# A minibinder against the acetyltransferase YhhY

## The starting design

The starting design is a 63-residue minibinder that lays three strands against YhhY, a GNAT family acetyltransferase from Geomicrobium. All structures and binding outcomes here come from models, not from measurements.

Target sequence: MAAILEHQSKAKNQKPILIQTATVEYAEQITDFLRGIFKEAPYLLTAEDEFTNSYTDQERFLDRLYNQKNALALVAIHNDRVIGFLDFHGGNNKRNQHDGTLGMSVHKDWRNQGVGDELLKMLKQWAAKHLTIEKISLEVFSRNIGAIHLYIKHGFNQEGRKVNAIKMPDGSYSDLIIMGYATVK

Starting binder: MKKYANIIAESEDENYIETVPATEESIKKEIEKLIERFKDKAEEFTIYVYIDHKLYEEYYVKN

Predicted complex (target, then binder):
Amino acid sequence: MAAILEHQSKAKNQKPILIQTATVEYAEQITDFLRGIFKEAPYLLTAEDEFTNSYTDQERFLDRLYNQKNALALVAIHNDRVIGFLDFHGGNNKRNQHDGTLGMSVHKDWRNQGVGDELLKMLKQWAAKHLTIEKISLEVFSRNIGAIHLYIKHGFNQEGRKVNAIKMPDGSYSDLIIMGYATVK
Amino acid sequence: MKKYANIIAESEDENYIETVPATEESIKKEIEKLIERFKDKAEEFTIYVYIDHKLYEEYYVKN
């Protein structure tokens, strides 16, 4: 069951936020949110013109995650608006189903307000109770130093580096940092 | 009960992270390696040392 009990919290700016399972009812908001993210975020692999999901595509994606026992999708919400999105995809084989890959995005105006912390906290709590998941993995641009600090504070360690794996728009390179977190049962 | 240190070098154009055992020897060796790596790559950089996922020390380096 790829779901959590909803969680109310406050951002550092004291504004209320709600963390919920990203069900298909959020598909349109998530699609629009991601378009905005890919338009401005410098440290994501997908360029703005490479994100082509229709609302229907996004509905199917969320439905697939909800019905996958070792997957989870979360939204962070303020005033009924999506301000953050997290997805976690566990492995498809019995030898890797214990490990899943994390992706996370936070609205530009909400960064450094603790939204990423709350999303990660809820994923970690879900994984701690999960019968199969034992590890959360991610890849992050070496240039995204803020995200690296966040992940370390949440118990992730660096497990590897893909040298020059990312060619930045200005022609320079970034490494892709591989990080992992072992769940605590 | 293994404990790790995560050591970050941050500069204007390049960042580097390495995870090493949380021992004085391993941390010192990694800091020395990062100072050498960045001496010709940046005018200045900062090294952050996390021990067991808590920030322990922050070094500002100017070449």

The binder's first and third strands cover a target helix bearing I145, H149, I152 and K153. Its second strand runs alongside the target strand containing N157, Q158 and R161, with binder I17 making a backbone hydrogen bond to Q158. Each variant is built on, and compared with, the best design so far, called the baseline.

## The target helix and the loop after it

H53->Y is predicted to destabilize the complex severely. Binder H53 sits in a loop and packs against target G155 and F156. The larger tyrosine may fit poorly there, but the variant has no reliable pose from which to read a cause.

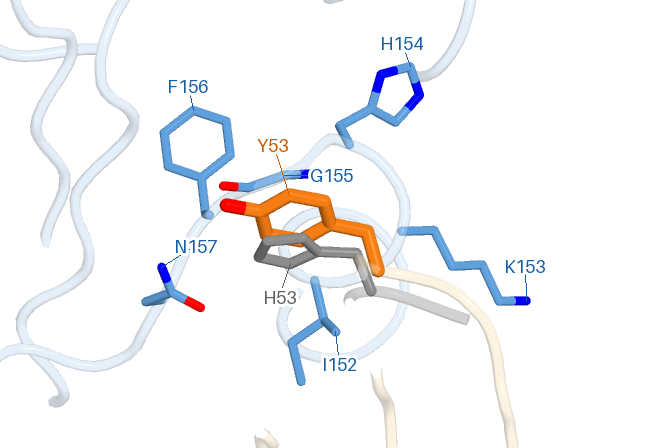
H53->Y laid onto the baseline pose near target G155, F156 and N157, with the old side chain gray, the new one orange and target residues blue. The close-ups each come from a single predicted structure, whose polar contacts are dashed; the description keeps to bonds found in a majority of the models.

With Y50->F in place, predicted binding falls sharply. On the third strand, binder Y50 hydrogen-bonds to target H149 and packs against H149, I152 and K153. Phenylalanine loses that bond and the K153 contact, while binder I8 parts from H149 and T19 stops packing on Q158. Since only a hydroxyl is removed, that group probably helps seat the ring.

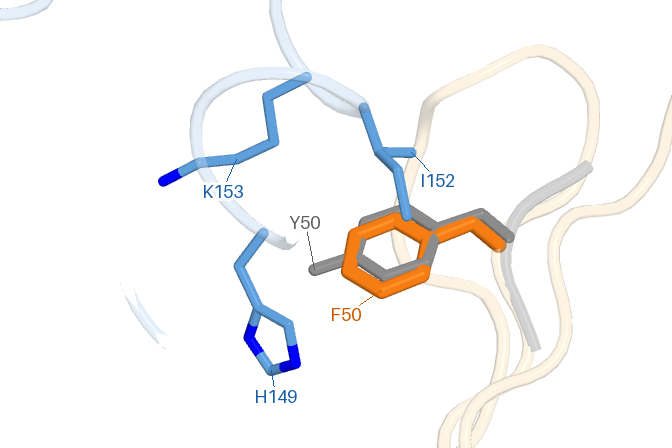
Y50->F beside target H149, I152 and K153.

E10->Y appears, in the model, to compromise binding badly. Either side chain at this first-strand position packs on target I145, so the ring gains no new partner. Meanwhile binder I8, N15 and T19 lose packing on H149, I145 and Q158 respectively, suggesting that the added bulk unsettles nearby contacts.

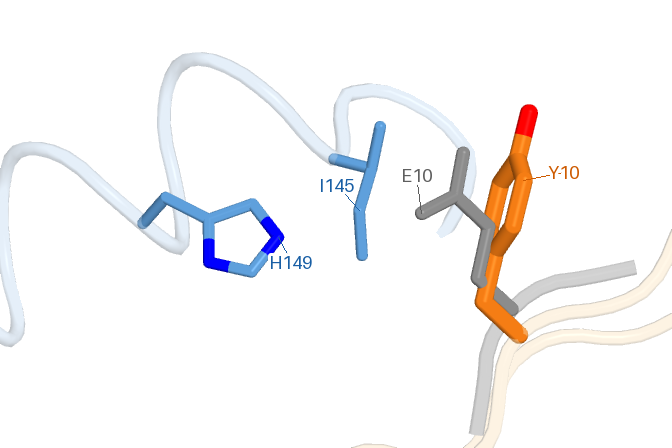
E10->Y beside target I145 and H149.

## The target strand and its surroundings

Following T19->V, the binder is expected to hold the target less tightly. Binder T19, on the second strand, packs on target N157 and Q158 and hydrogen-bonds to the Q158 backbone. Valine has a similar shape but no hydroxyl, and only grazes Q158. Binder Y4 also loses N157, and I17 trades I152 for I148. The position seems to need polarity as well as shape.

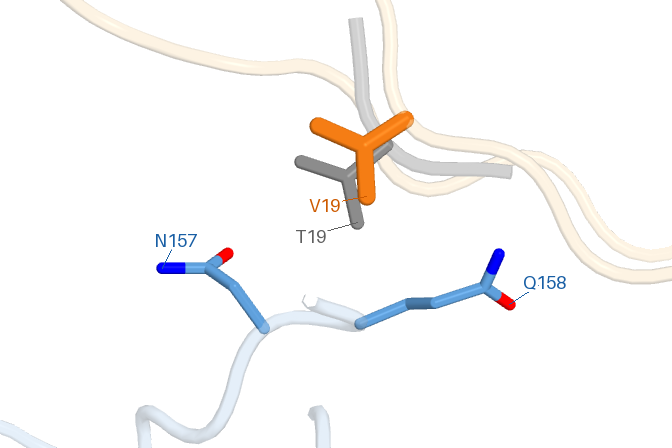
T19->V beside target N157 and Q158.

With Y4->K/E12->K, predicted binding improves, and this variant becomes the baseline. Binder Y4, on the first strand, packs on target N157, whereas lysine only brushes it. Loop position 12 has no lasting target contact before or after, and binder T19 stops packing on Q158. These contacts do not explain the gain. The pair makes the binder more positive, which may matter, but neither mutation can be credited alone.

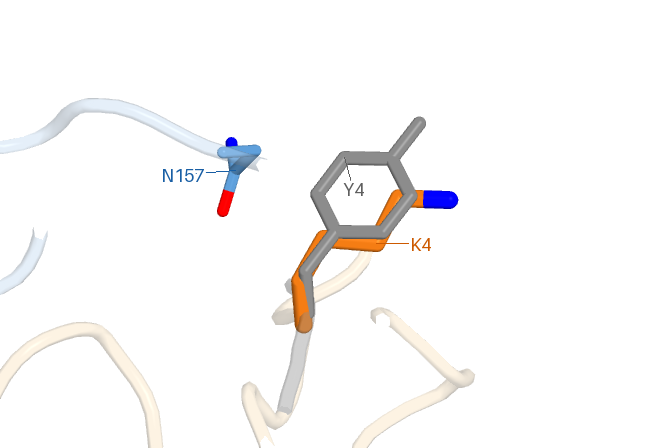
Y4->K beside target N157.

N15->H/T19->H strongly destabilizes the modelled complex. On the second strand, binder N15 hydrogen-bonds to the backbone of target S142 and packs on I145; histidine keeps only the packing. Binder H19 retains the bond to the Q158 backbone but packs on Q158 instead of N157. Between them, binder I17 loses I152 and Q158, gaining I148 and a backbone bond to R161. The two rings may displace the strand, though their effects cannot be separated.

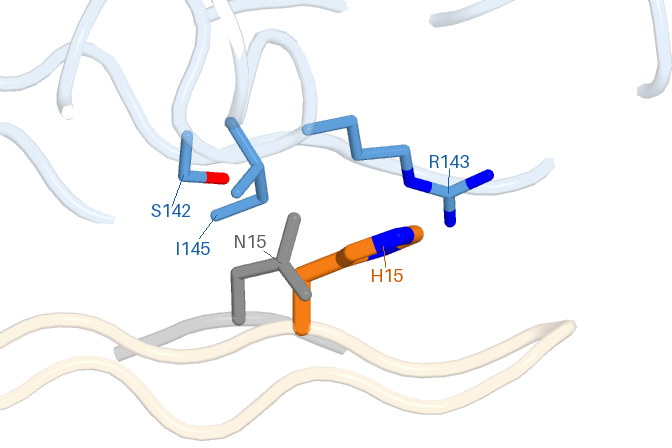
N15->H beside target S142, R143 and I145.

With I17->S/Y50->W in place, predicted binding falls. Binder I17 packs against target I152, Q158 and I177. Serine gives up that packing while adding hydrogen bonds to Q158 and R161. Binder W50 keeps the tyrosine's contacts, its ring NH offering an alternative partner for H149. Lost hydrophobic packing at 17 is a plausible cause, but tryptophan's bulk may also carry a cost.

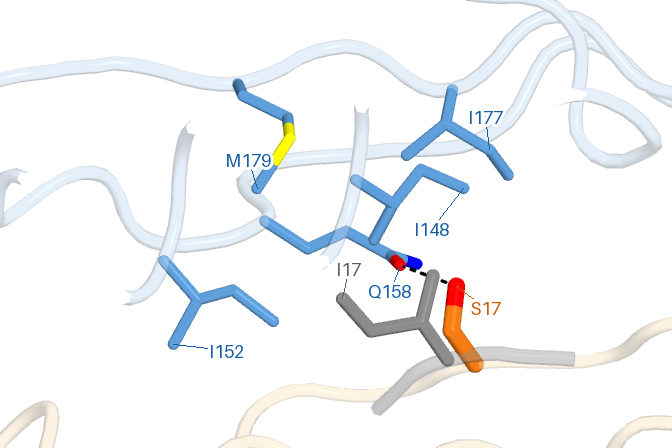
I17->S among target I148, I152, Q158, I177 and M179.

T19->Y appears to compromise binding in the prediction. Tyrosine packs on target N157 and Q158 and hydrogen-bonds to N157, and binder N6 gains a bond to the Q158 backbone. However, position 19 loses its own bond to that backbone. Together with the valine and histidine variants, this suggests a preference for a small side chain with a hydroxyl close to the strand.

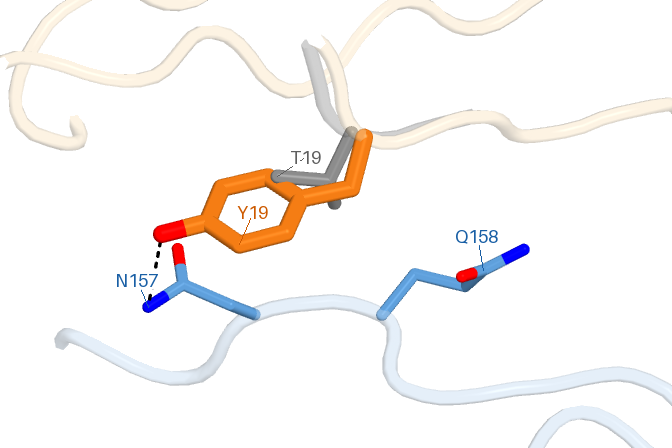
T19->Y beside target N157 and Q158.

Following N15->D, the binder is expected to bind much less tightly. Aspartate still packs on target I145 but loses the bond to the S142 backbone, and binder I17 switches its backbone bond from Q158 to R161. Asparagine's amide can donate to a backbone carbonyl, which a charged aspartate cannot. Histidine also loses this bond, so a precisely placed donor probably matters.

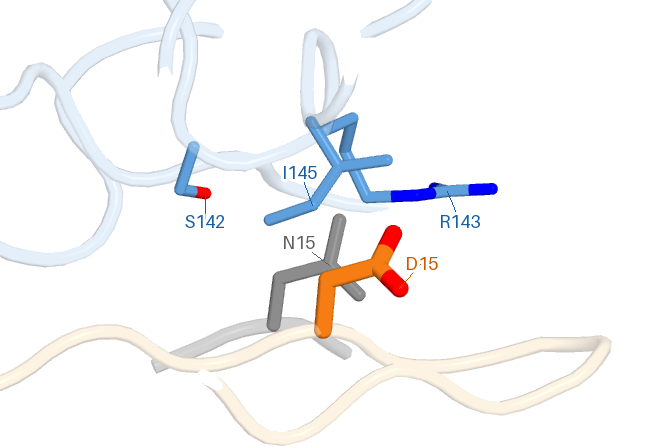
N15->D beside target S142, R143 and I145.

## The binder's sheet and flanking loops

With E10->Y/I17->T, predicted binding weakens greatly. Binder Y10 again packs only on target I145. Binder T17 exchanges isoleucine's packing on I152, Q158 and I177 for a contact with I148 and extra hydrogen bonds to Q158 and R161. Since E10->Y is very costly alone in the earlier background, this variant says little about threonine beyond its failure to rescue the loss.

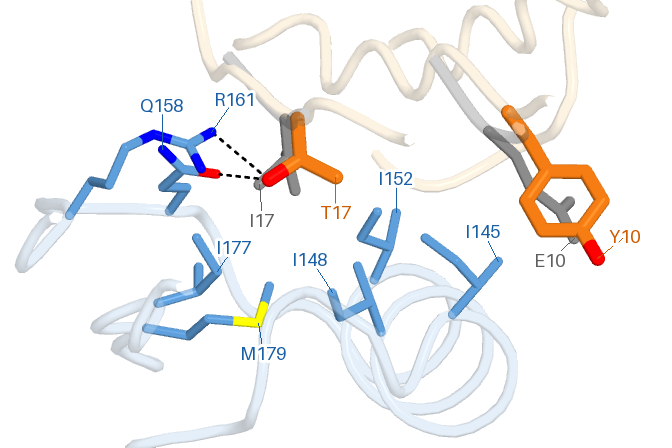
E10->Y/I17->T near target I145, I148, I152, Q158, R161 and I177.

D13->N leaves the predicted stability of the complex about unchanged, and the baseline stays. Both side chains at this binder loop position make only glancing contact with target R143. The negative charge is probably too peripheral to contribute much.

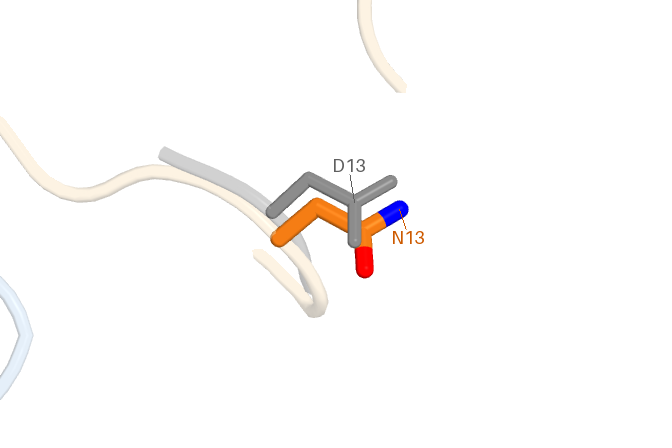
D13->N, with no target residue near enough to be drawn.

With Y50->F/H53->D in place, predicted binding falls steeply. In the current baseline, binder H53 packs on target I152 and G155 and hydrogen-bonds to N157 and the G155 backbone. The pose now shifts: binder D53 forms salt bridges with the target's K12 and K153 but lies near the like charge of target D117. Binder F50 lacks the H149 bond and packs on I145 and H149, while binder N6 loses its bond to N157. The salt bridges do not offset the disruption, although Y50->F alone could account for a large drop.

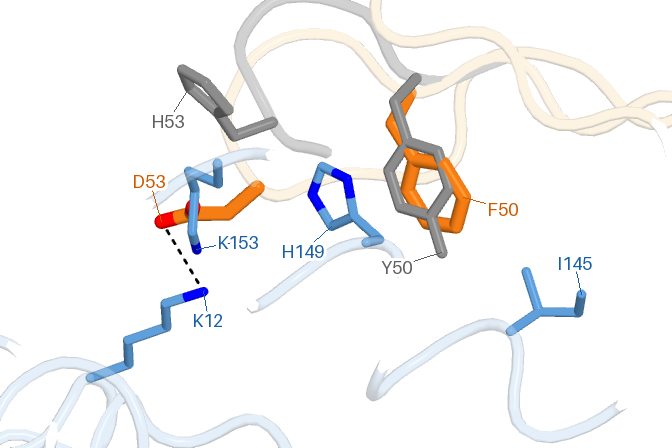
Y50->F/H53->D near target K12, I145, H149 and K153, with the old binder laid onto the new pose.

I8->V appears to boost binding in the model, and the variant becomes the baseline. Binder I8, on the first strand, packs against target I145, H149 and I152. Valine, one carbon smaller, touches these and I148 only lightly. The contacts give no clear reason for the gain; perhaps the shorter side chain eases crowding against the helix while still suiting a strand.

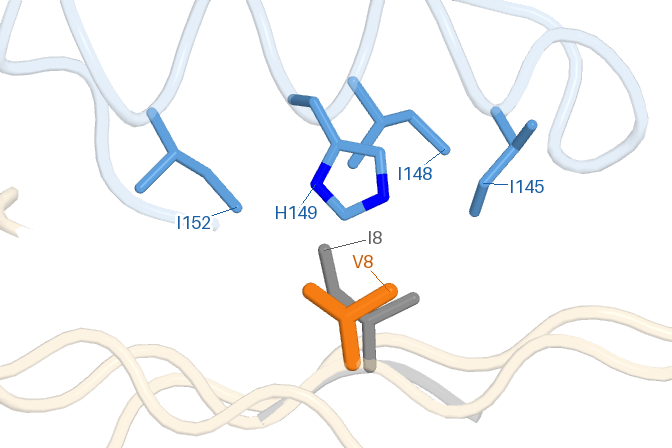
I8->V facing target I145, I148, H149 and I152.

Following Y16->W, the binder is expected to bind about as tightly as the baseline, which is retained. Binder Y16, on the second strand, packs against and hydrogen-bonds to target R161. Tryptophan keeps only the packing, and binder R37 no longer sits close to the like-charged R161. An aromatic face against the arginine may be enough, or reduced repulsion may balance the lost bond.

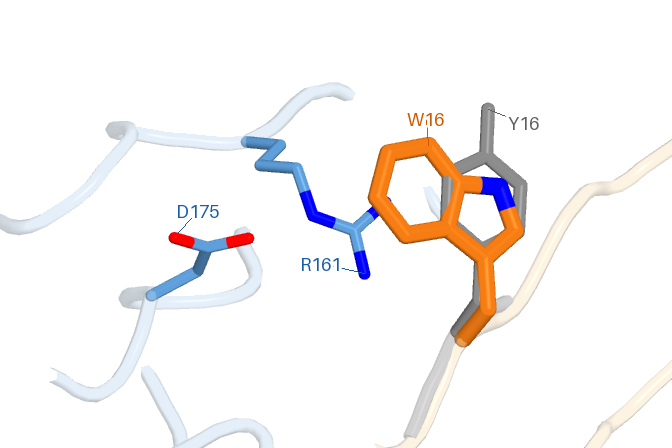
Y16->W beside target R161 and D175.

With E18->Q/Y50->V, predicted binding weakens markedly. In this baseline, binder E18 on the second strand only skims target Q158, as does glutamine. Binder V50 keeps just the I152 contact, losing K153 and both the packing and the bond with H149, and binder K4 loses its contact with N157. Position 50 is the likelier cause given the phenylalanine result, though the two mutations are not tested apart.

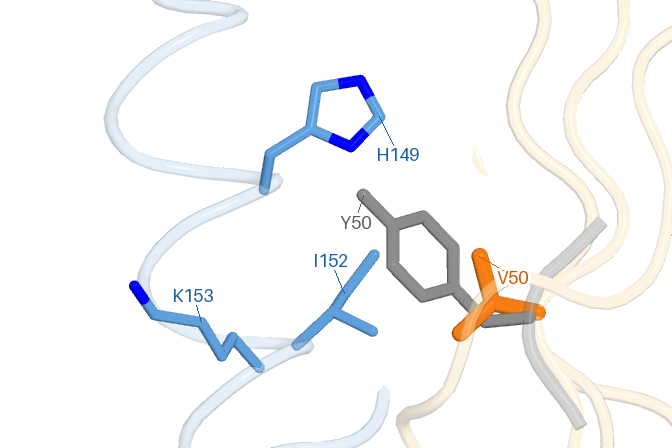
Y50->V beside target H149, I152 and K153.

## The final design

The best design overall carries Y4->K/I8->V/E12->K. It is predicted to bind better than the starting design, and its interface is modelled with confidence.

Final binder: MKKKANIVAESKDENYIETVPATEESIKKEIEKLIERFKDKAEEFTIYVYIDHKLYEEYYVKN

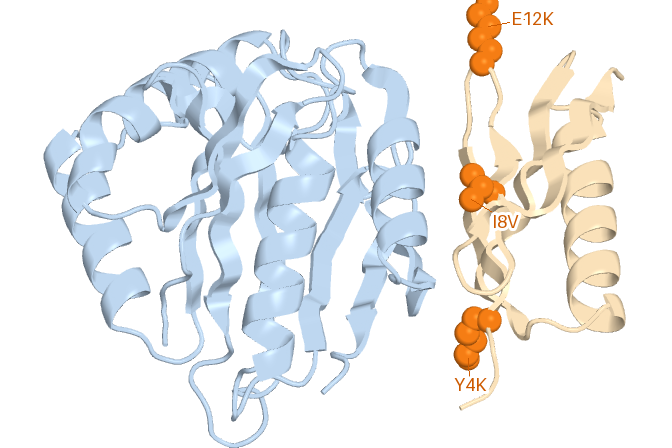
The whole final complex, with the target pale blue, the binder pale orange and side chains that differ from the start shown as orange spheres.

## What this target wants from a binder

Against the target helix, the predictions favor tyrosine at binder position 50, with a ring for packing and a hydroxyl for H149. Nearby they favor a small hydrophobic valine at 8, glutamate over tyrosine at 10, and histidine at 53 against the target's G155 loop. Binder N6 and Y48 also contact the helix, but neither is varied.

Along the binder's second strand, the predictions favor asparagine at 15 and threonine at 19, compact polar side chains that bond to the target backbone at S142 and Q158. Isoleucine at 17 appears to suit the hydrophobic surface of target I152 and I177, though it is only replaced alongside other mutations. Position 16 accepts tyrosine or tryptophan against R161, position 13 accepts aspartate or asparagine, and lysines at 4 and 12 are favored as a pair.

The predictions argue against adding bulky rings at 10, 19 or 53, and against removing the hydrogen-bond donors at 15, 19 or 50. Extra hydrogen bonds or salt bridges do not make up for the disruption in the variants that lose existing packing or shift the pose.